The target was enterobactin synthase component D from a Deltaproteobacteria bacterium.

Target sequence: MAGLGLKKEIKGVGIDLESFSRSVDFKIRRHVCVDSELEWLESLPTKQANRALRIIFSAKESIFKCIYPGTKTYLTFKDAAVSVNETEKNFKFIIFKSFPGIIQQGFPHGGRYSEMDKMLLTSVYI

Starting minibinder sequence: MYFSLSGDIQRVEESPNAITVYVRVDDKLVEIIARFEGDEIIFTFRDVDNPDKEGEIRLRRLR

Predicted complex (target, then binder):
């Protein structure tokens, strides 16, 4: 595969960049989302649901990148639940596992996102 | 402090108060700048071929 990623890490910060220019296969929601997220997606019109799925996906990538340096553990998408606030362009999340000194299961945290010209940046800073 | 990012990274530039990363997404080259200002990190991002539009996130440590 092309392009080795940068191995420079900032503790307590994760970001993720996605493009909305291509449609996402909505089937991936079954692998990415927990039940509360699926219920939210089902409440949305098709265009908004596809966009929302991309936001959830990117938010989870940012969460995992944020905590990986301290946990040395790759989480699955099912290990987090994300709640998006589209008006404020932020999200809240919990993790279903505890890592002492880093993050406690069930404790609410937050992140932010920004959209620009069919691109999405999500970020987490704990 | 370490910055955690993965993807099709083309270039990284680092200065005392900022890290600039160039990432290819689809057919676009995206510039992401992280600026460190006290307790805040300010991210901006833009398509280098359409620089008049810029997205921004301001983060404060949420401990």

All structures and binding outcomes described here were predicted by computation, not measured.

## Variant 1: I57T/L59R

Both changes fell in the binder's sixth strand. Ile57 lay against target Arg112, Tyr113, Ser114 and Leu121 through Ser123, and Leu59 against target Arg112, Ser123 and Tyr125. The variant scored far below the starting design, which remained the current lead. No reliable bound arrangement emerged. Threonine offers less nonpolar surface, and arginine could be repelled by target Arg112, but neither change was tested alone.

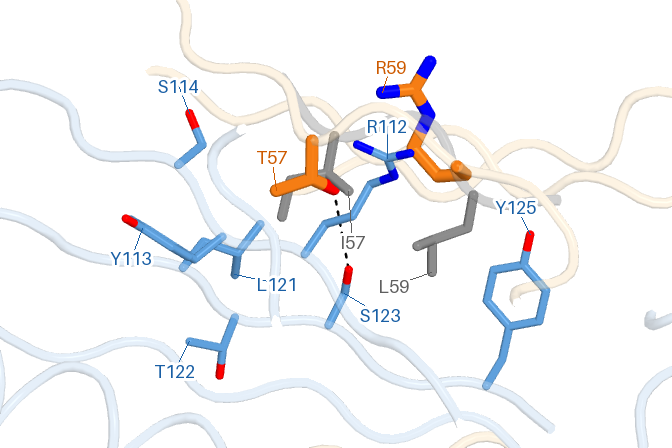
I57T/L59R near target Arg112, Leu121, Ser123 and Tyr125, with old side chains in gray, new ones in orange and target residues in blue. Dashes in these pictures mark polar contacts in a single prediction; the text counts only contacts that most of the models share.

## Variant 2: E54S

Binder Glu54, in a loop, only grazed target Met116. Serine left predicted binding essentially unchanged and was not kept. It made the same marginal contact, suggesting that the glutamate contributed little.

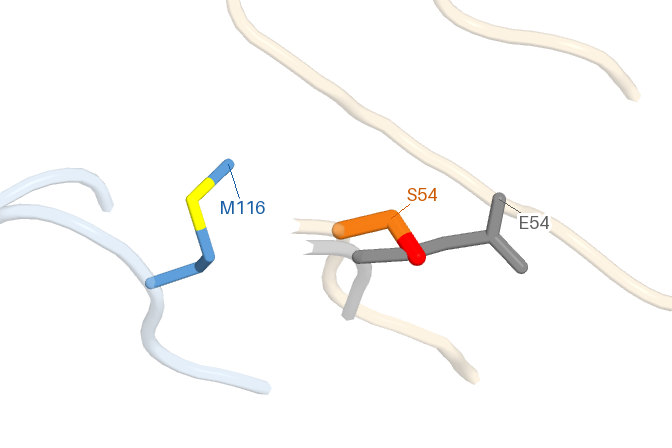
E54S beside target Met116.

## Variant 3: S4A/E54K

Ser4, in the binder's first strand, rested against target Lys65 and hydrogen-bonded to its backbone, while Glu54 skirted target Met116. The variant came out level with the current lead and was set aside. Ala4 lost the bond to Lys65 but formed backbone hydrogen bonds with target Val13 and Ile15, a possible compensation. Lys54 stayed peripheral.

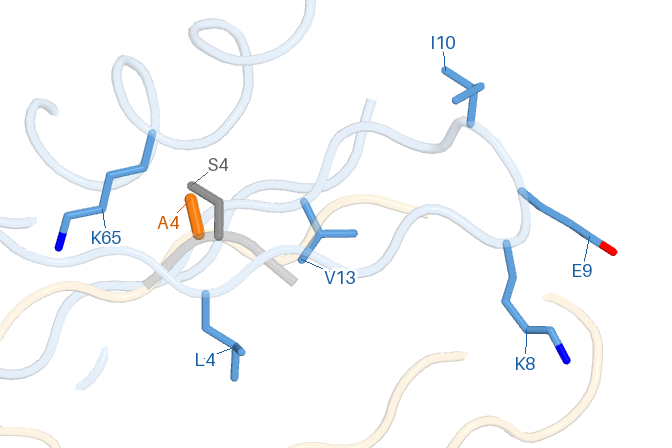
S4A with target Ile10, Val13 and Lys65.

## Variant 4: V25L/L62N

Val25, in the binder's third strand, touched target Leu17, and Leu62, in the terminal loop, touched target Gly110. Together the changes were predicted to strengthen binding, and this variant became the current lead.

The longer Leu25 kept Leu17 and also reached target Glu18, Ser19 and Met119. Asn62 lay against target His109 and Gly110 and hydrogen-bonded to the backbone of Gly110 and Tyr125. An amide suits exposed backbone because it can both donate and accept hydrogen bonds. Fuller packing, the new bonds or both could explain the gain.

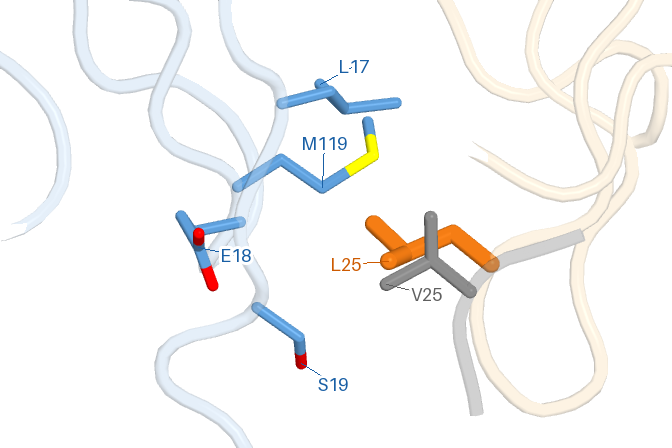
V25L with target Leu17, Glu18, Ser19 and Met119.

## Variant 5: F3R/S6N

In the current lead, Phe3 of the first strand covered target Ile10, Val13 and Ile15, and Ser6 in the following loop hydrogen-bonded to target Lys65. The variant scored about the same and was not adopted.

The binder shifted on the target. Arg3 found no stable partner, Asn6 merely brushed target Asp16, Leu17 and Lys65, and binder Ser4 lost its hydrogen bonds to target Val13, Ile15 and Lys65. The contacts did not explain why these losses cost so little.

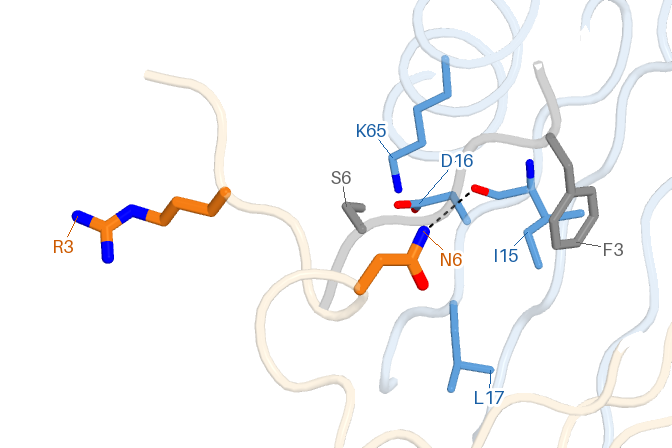
F3R/S6N near target Ile15, Asp16, Leu17 and Lys65, with the old binder superimposed on the new pose.

## Variant 6: E54D/R60F/N62H

Binder Glu54 and Arg60 made only glancing contact with target Met116 and Tyr125, respectively, whereas Asn62 bonded to the backbone of target Gly110 and Tyr125. This combination came out behind in the prediction and was dropped.

Asp54 and Phe60 remained marginal. His62 kept the backbone-to-backbone bond with Tyr125 but lost the other hydrogen bonds and the contact with target His109. A ring may fit here less well than an amide, although the other changes could also have contributed.

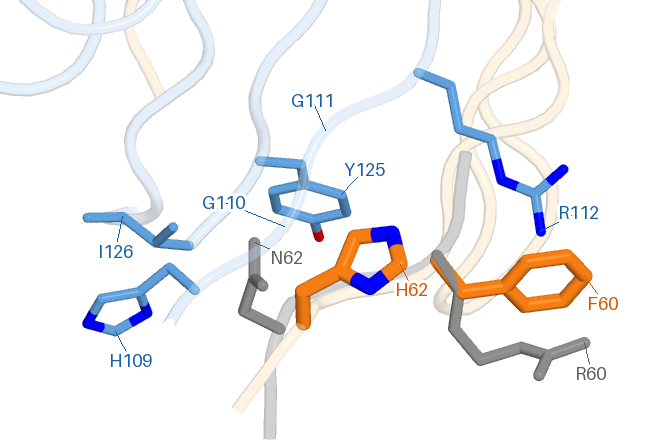
N62H and R60F near target His109, Gly110 and Tyr125.

## Variant 7: L5I/S15A/L59Q

Binder Leu5, in a loop, touched target Ile15, and Ser15, in the second strand, had no lasting contact. Leu59 lay against target Arg112, Ser123, Val124 and Tyr125. The variant scored above the current lead and replaced it, carrying all three changes forward.

Ile5 and Ala15 behaved like their predecessors. Gln59 preserved most of the leucine's packing while adding hydrogen bonds to target Ser123 and the backbone of target Gly110. A neutral polar tip on this partly polar surface was the most visible explanation, though it was not isolated.

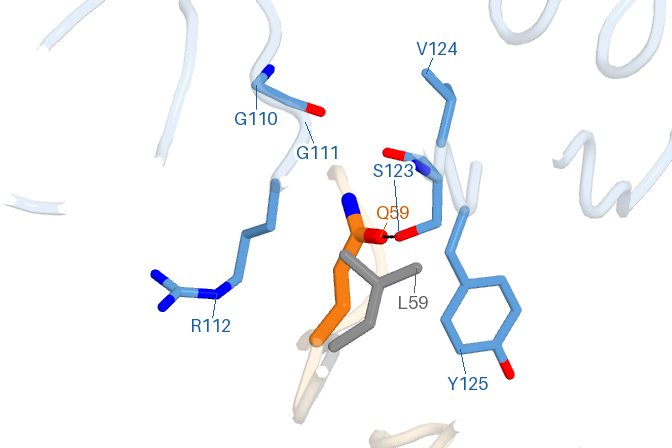
L59Q among target Gly110, Arg112, Ser123, Val124 and Tyr125.

## Variant 8: K53R

Binder Lys53 sat in a loop at the fringe of target Met116 and Asp117. Arginine made no appreciable difference to predicted binding, so lysine stayed. Arg53 formed a salt bridge with Asp117, and binder Asp47 no longer sat close to that like charge. The ion pair may have gained little because water competes well for charges at an interface edge.

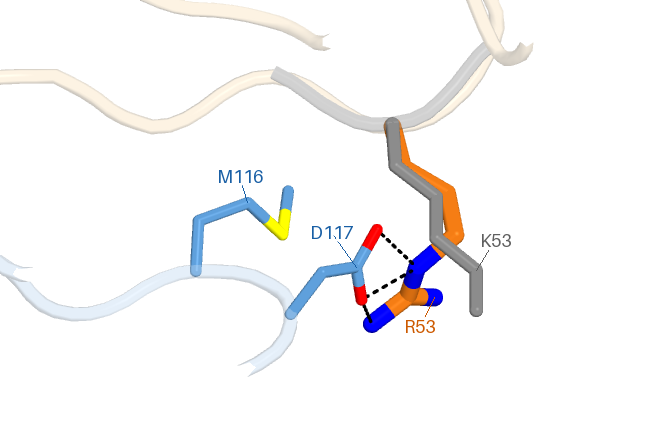
K53R beside target Met116 and Asp117.

## Variant 9: E54V

Binder Glu54 still had only its faint contact with target Met116. Valine came out ahead in the prediction and entered the current lead.

Val54 itself hardly touched Met116. Elsewhere, binder Met1 gained contact with target Val13 as Phe43 lost it, Lys53 settled against target Asp117, and Gln59 moved its backbone-directed hydrogen bond from target Gly110 to Arg112. Charge removal alone was an unlikely cause, since serine had made no difference on the starting design. The branched valine may have altered the loop's shape, but its own contacts did not explain the gain.

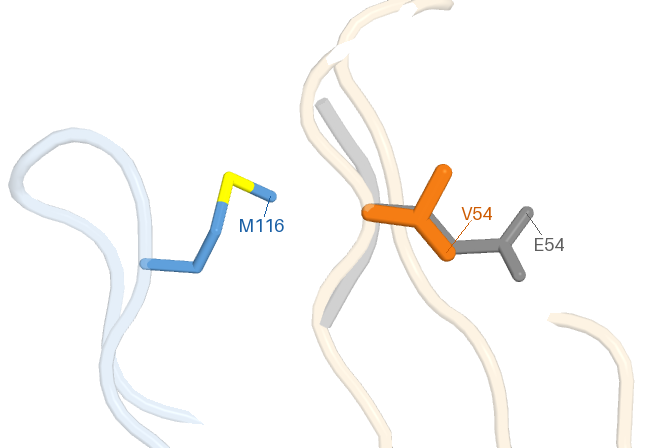
E54V beside target Met116.

## Variant 10: D26M/I57V/Q59N

Asp26, in a binder loop, hydrogen-bonded to target Ser19 and formed a salt bridge with target Arg22. Ile57 covered target Arg112 through Ser114 and Leu121, and Gln59 bonded to target Ser123 and the Arg112 backbone. These changes were predicted to weaken binding and were discarded.

Met26 lay against target Ser19, Ser21 and Arg22 without the polar bonds. Val57 kept the same partners, while the shorter Asn59 bonded to Ser123 but no longer to Arg112. The lost polar interactions were a plausible cause.

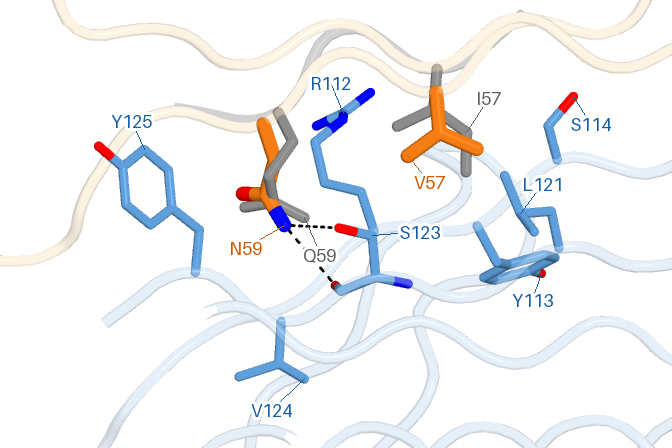
I57V and Q59N with target Arg112, Ser114, Leu121, Ser123 and Tyr125.

## Variant 11: D26L/Q59N

This variant also replaced binder Asp26, the partner of target Ser19 and Arg22, and Gln59, the partner of target Arg112, Ser123 and Tyr125. It scored below the current lead, which was retained.

Leu26 offered only packing, Asn59 again missed the Arg112 backbone, and binder Lys53 lost a salt bridge to target Asp117. A decline therefore did not require I57V. Because both variants removed Asp26 and shortened Gln59, those effects could not be separated.

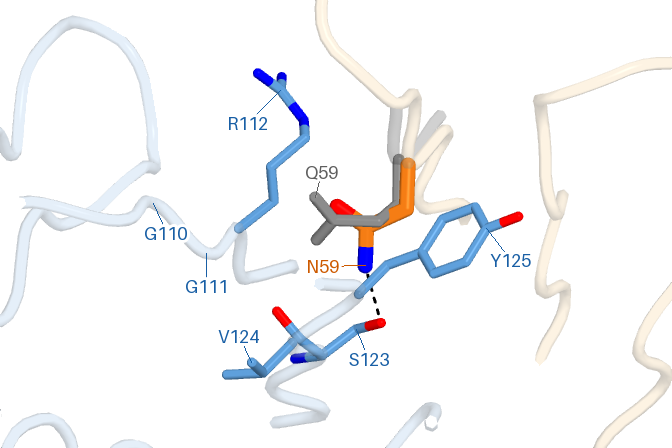
Q59N near target Arg112, Ser123 and Tyr125.

## Variant 12: S4K/V30T

Binder Ser4 paired through its backbone with target Val13 and Ile15 and also bonded to the backbone of target Lys65. Val30, in the fourth strand, touched target Leu17 and Met119. The pair came out behind in the prediction and was not kept.

Lys4 still touched Lys65, bringing like charges together, but lost the hydrogen bonds. Thr30 kept its neighbors while placing a hydroxyl against nonpolar side chains. Either mismatch could have mattered. The lost bonds alone were a doubtful explanation, since variant 5 had tolerated their absence.

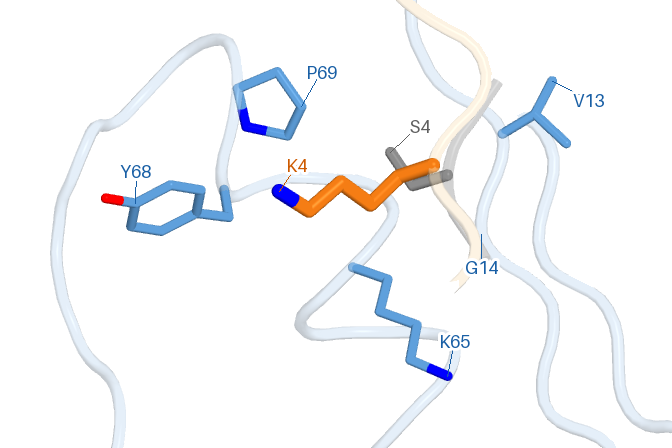
S4K near target Val13, Lys65 and Tyr68.

## Variant 13: I57F/R63K

Binder Ile57 rested on target Arg112, Tyr113, Ser114 and Leu121, and the terminal Arg63 grazed target Phe107. Predicted binding held roughly steady, and the current lead stood.

Phe57 exchanged target Tyr113 for Ser123, and Lys63 formed a salt bridge with target Glu9, while binder Glu56 lost its backbone hydrogen bond to target Ser114. Position 57 appeared to have room for a larger hydrophobic group, though gains and losses may have canceled.

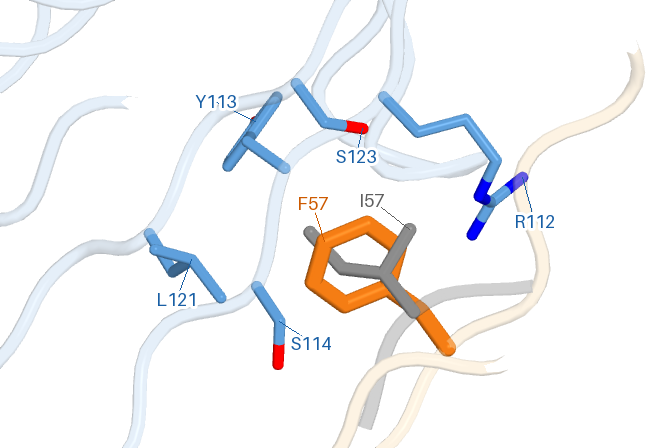
I57F against target Arg112, Ser114, Leu121 and Ser123.

## Variant 14: L25H/G55S/E56D

Binder Leu25 spanned target Leu17, Glu18, Ser19 and Met119. In the sixth strand, Gly55 lightly touched target Ser114 and Met116, and Glu56 made a backbone hydrogen bond to Ser114. The variant was predicted to weaken binding sharply and was abandoned.

His25 lost Ser19 and Met119, binder Val23 and Ile32 left target Leu17, and binder Phe43 left target Leu121. Ser55 gained hydrogen bonds to target Ser114 and Glu115, but Asp56 lost the backbone bond. Disrupted hydrophobic packing probably outweighed the new bonds, although no single change could be blamed.

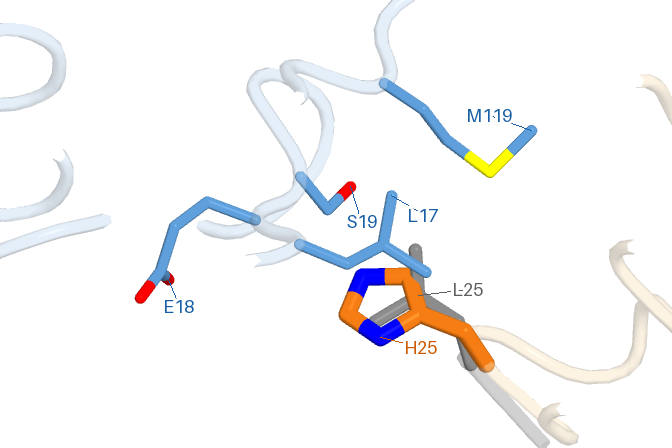
L25H with target Leu17, Glu18, Ser19 and Met119.

## Variant 15: R63E

Binder Arg63 was only loosely in touch with target Phe107. With its charge reversed, the variant scored on a par with the current lead and was not retained. Glu63 made a backbone hydrogen bond with target Gly111, while binder Asn62 lost its hold on target His109 and Gly110. The tail seemed to trade one attachment for another.

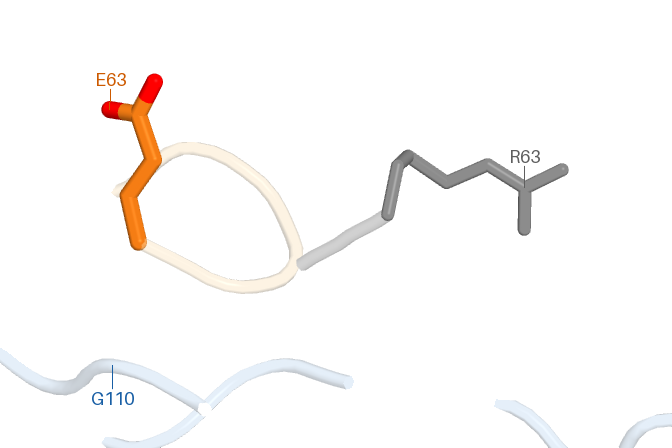
R63E near target Gly110, with the old binder superimposed on the new pose.

## Variant 16: S4Y/V30W/I41W

Binder Ser4 bonded to target Val13, Ile15 and Lys65, Val30 touched target Leu17 and Met119, and Ile41 in the fifth strand touched target Val13 and Tyr125. The aromatic replacements came out far behind in the prediction and were rejected.

Tyr4 reached target Tyr68 but lost the serine's hydrogen bonds, and binder Tyr2 lost its backbone pairing with Val13. Trp30 added target Met116, Trp41 kept the same partners, and binder Val23 left Leu17. The combined bulk probably kept the binder from seating closely.

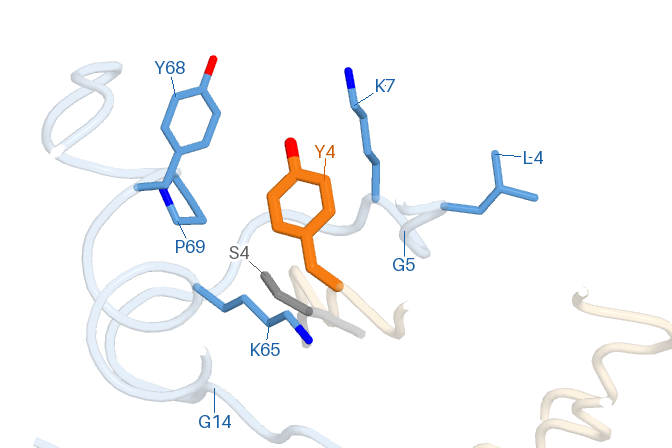
S4Y near target Gly14, Lys65, Tyr68 and Pro69.

## What the predictions favored

The best design was variant 9, which carried L5I/S15A/V25L/E54V/L59Q/L62N. It scored far above the starting design and had a confidently modeled interface.

Its sequence: MYFSISGDIQRVEEAPNAITVYVRLDDKLVEIIARFEGDEIIFTFRDVDNPDKVGEIRQRRNR

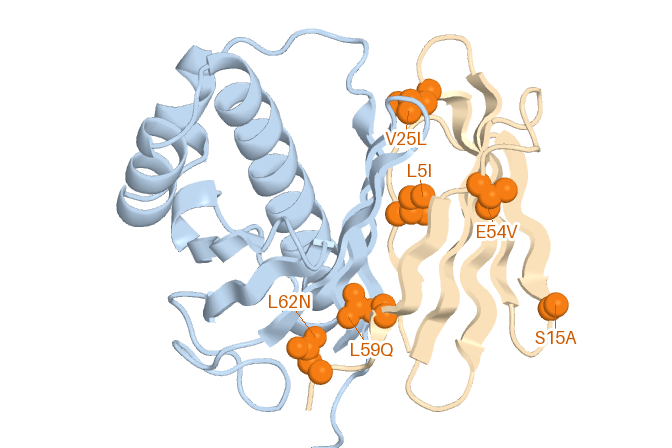
The complete complex, with the target in pale blue, the binder in pale orange and side chains that differed from the start as orange spheres.

The predictions favored a hydrophobic center. Binder Val23, Leu25, Val30 and Ile32 surrounded target Leu17, while Phe43, Phe45 and Ile57 covered target Leu121, and Ile41 met target Val13 and Tyr125. Leucine at 25 accompanied a gain, and position 57 accommodated isoleucine or phenylalanine. Variants with polar residues at 25, 30 or 57, or with tryptophans at 30 and 41, fell behind.

Around that center, the predictions favored well-matched polar groups: Asp26 for target Ser19 and Arg22, Gln59 for target Ser123 and the Arg112 backbone, and Asn62 for the target backbone at Gly110 and Tyr125. Position 4, where the binder paired with a target strand, suited small serine or alanine. Much of this evidence came from combined changes. Valine at 54 was the only isolated improvement, and it apparently acted indirectly.

The changes to avoid were those found in poorer variants: lysine or tyrosine at 4, a nonpolar residue at 26, asparagine or arginine at 59, and histidine at 62. New salt bridges at peripheral positions 53 and 63 brought no predicted advantage.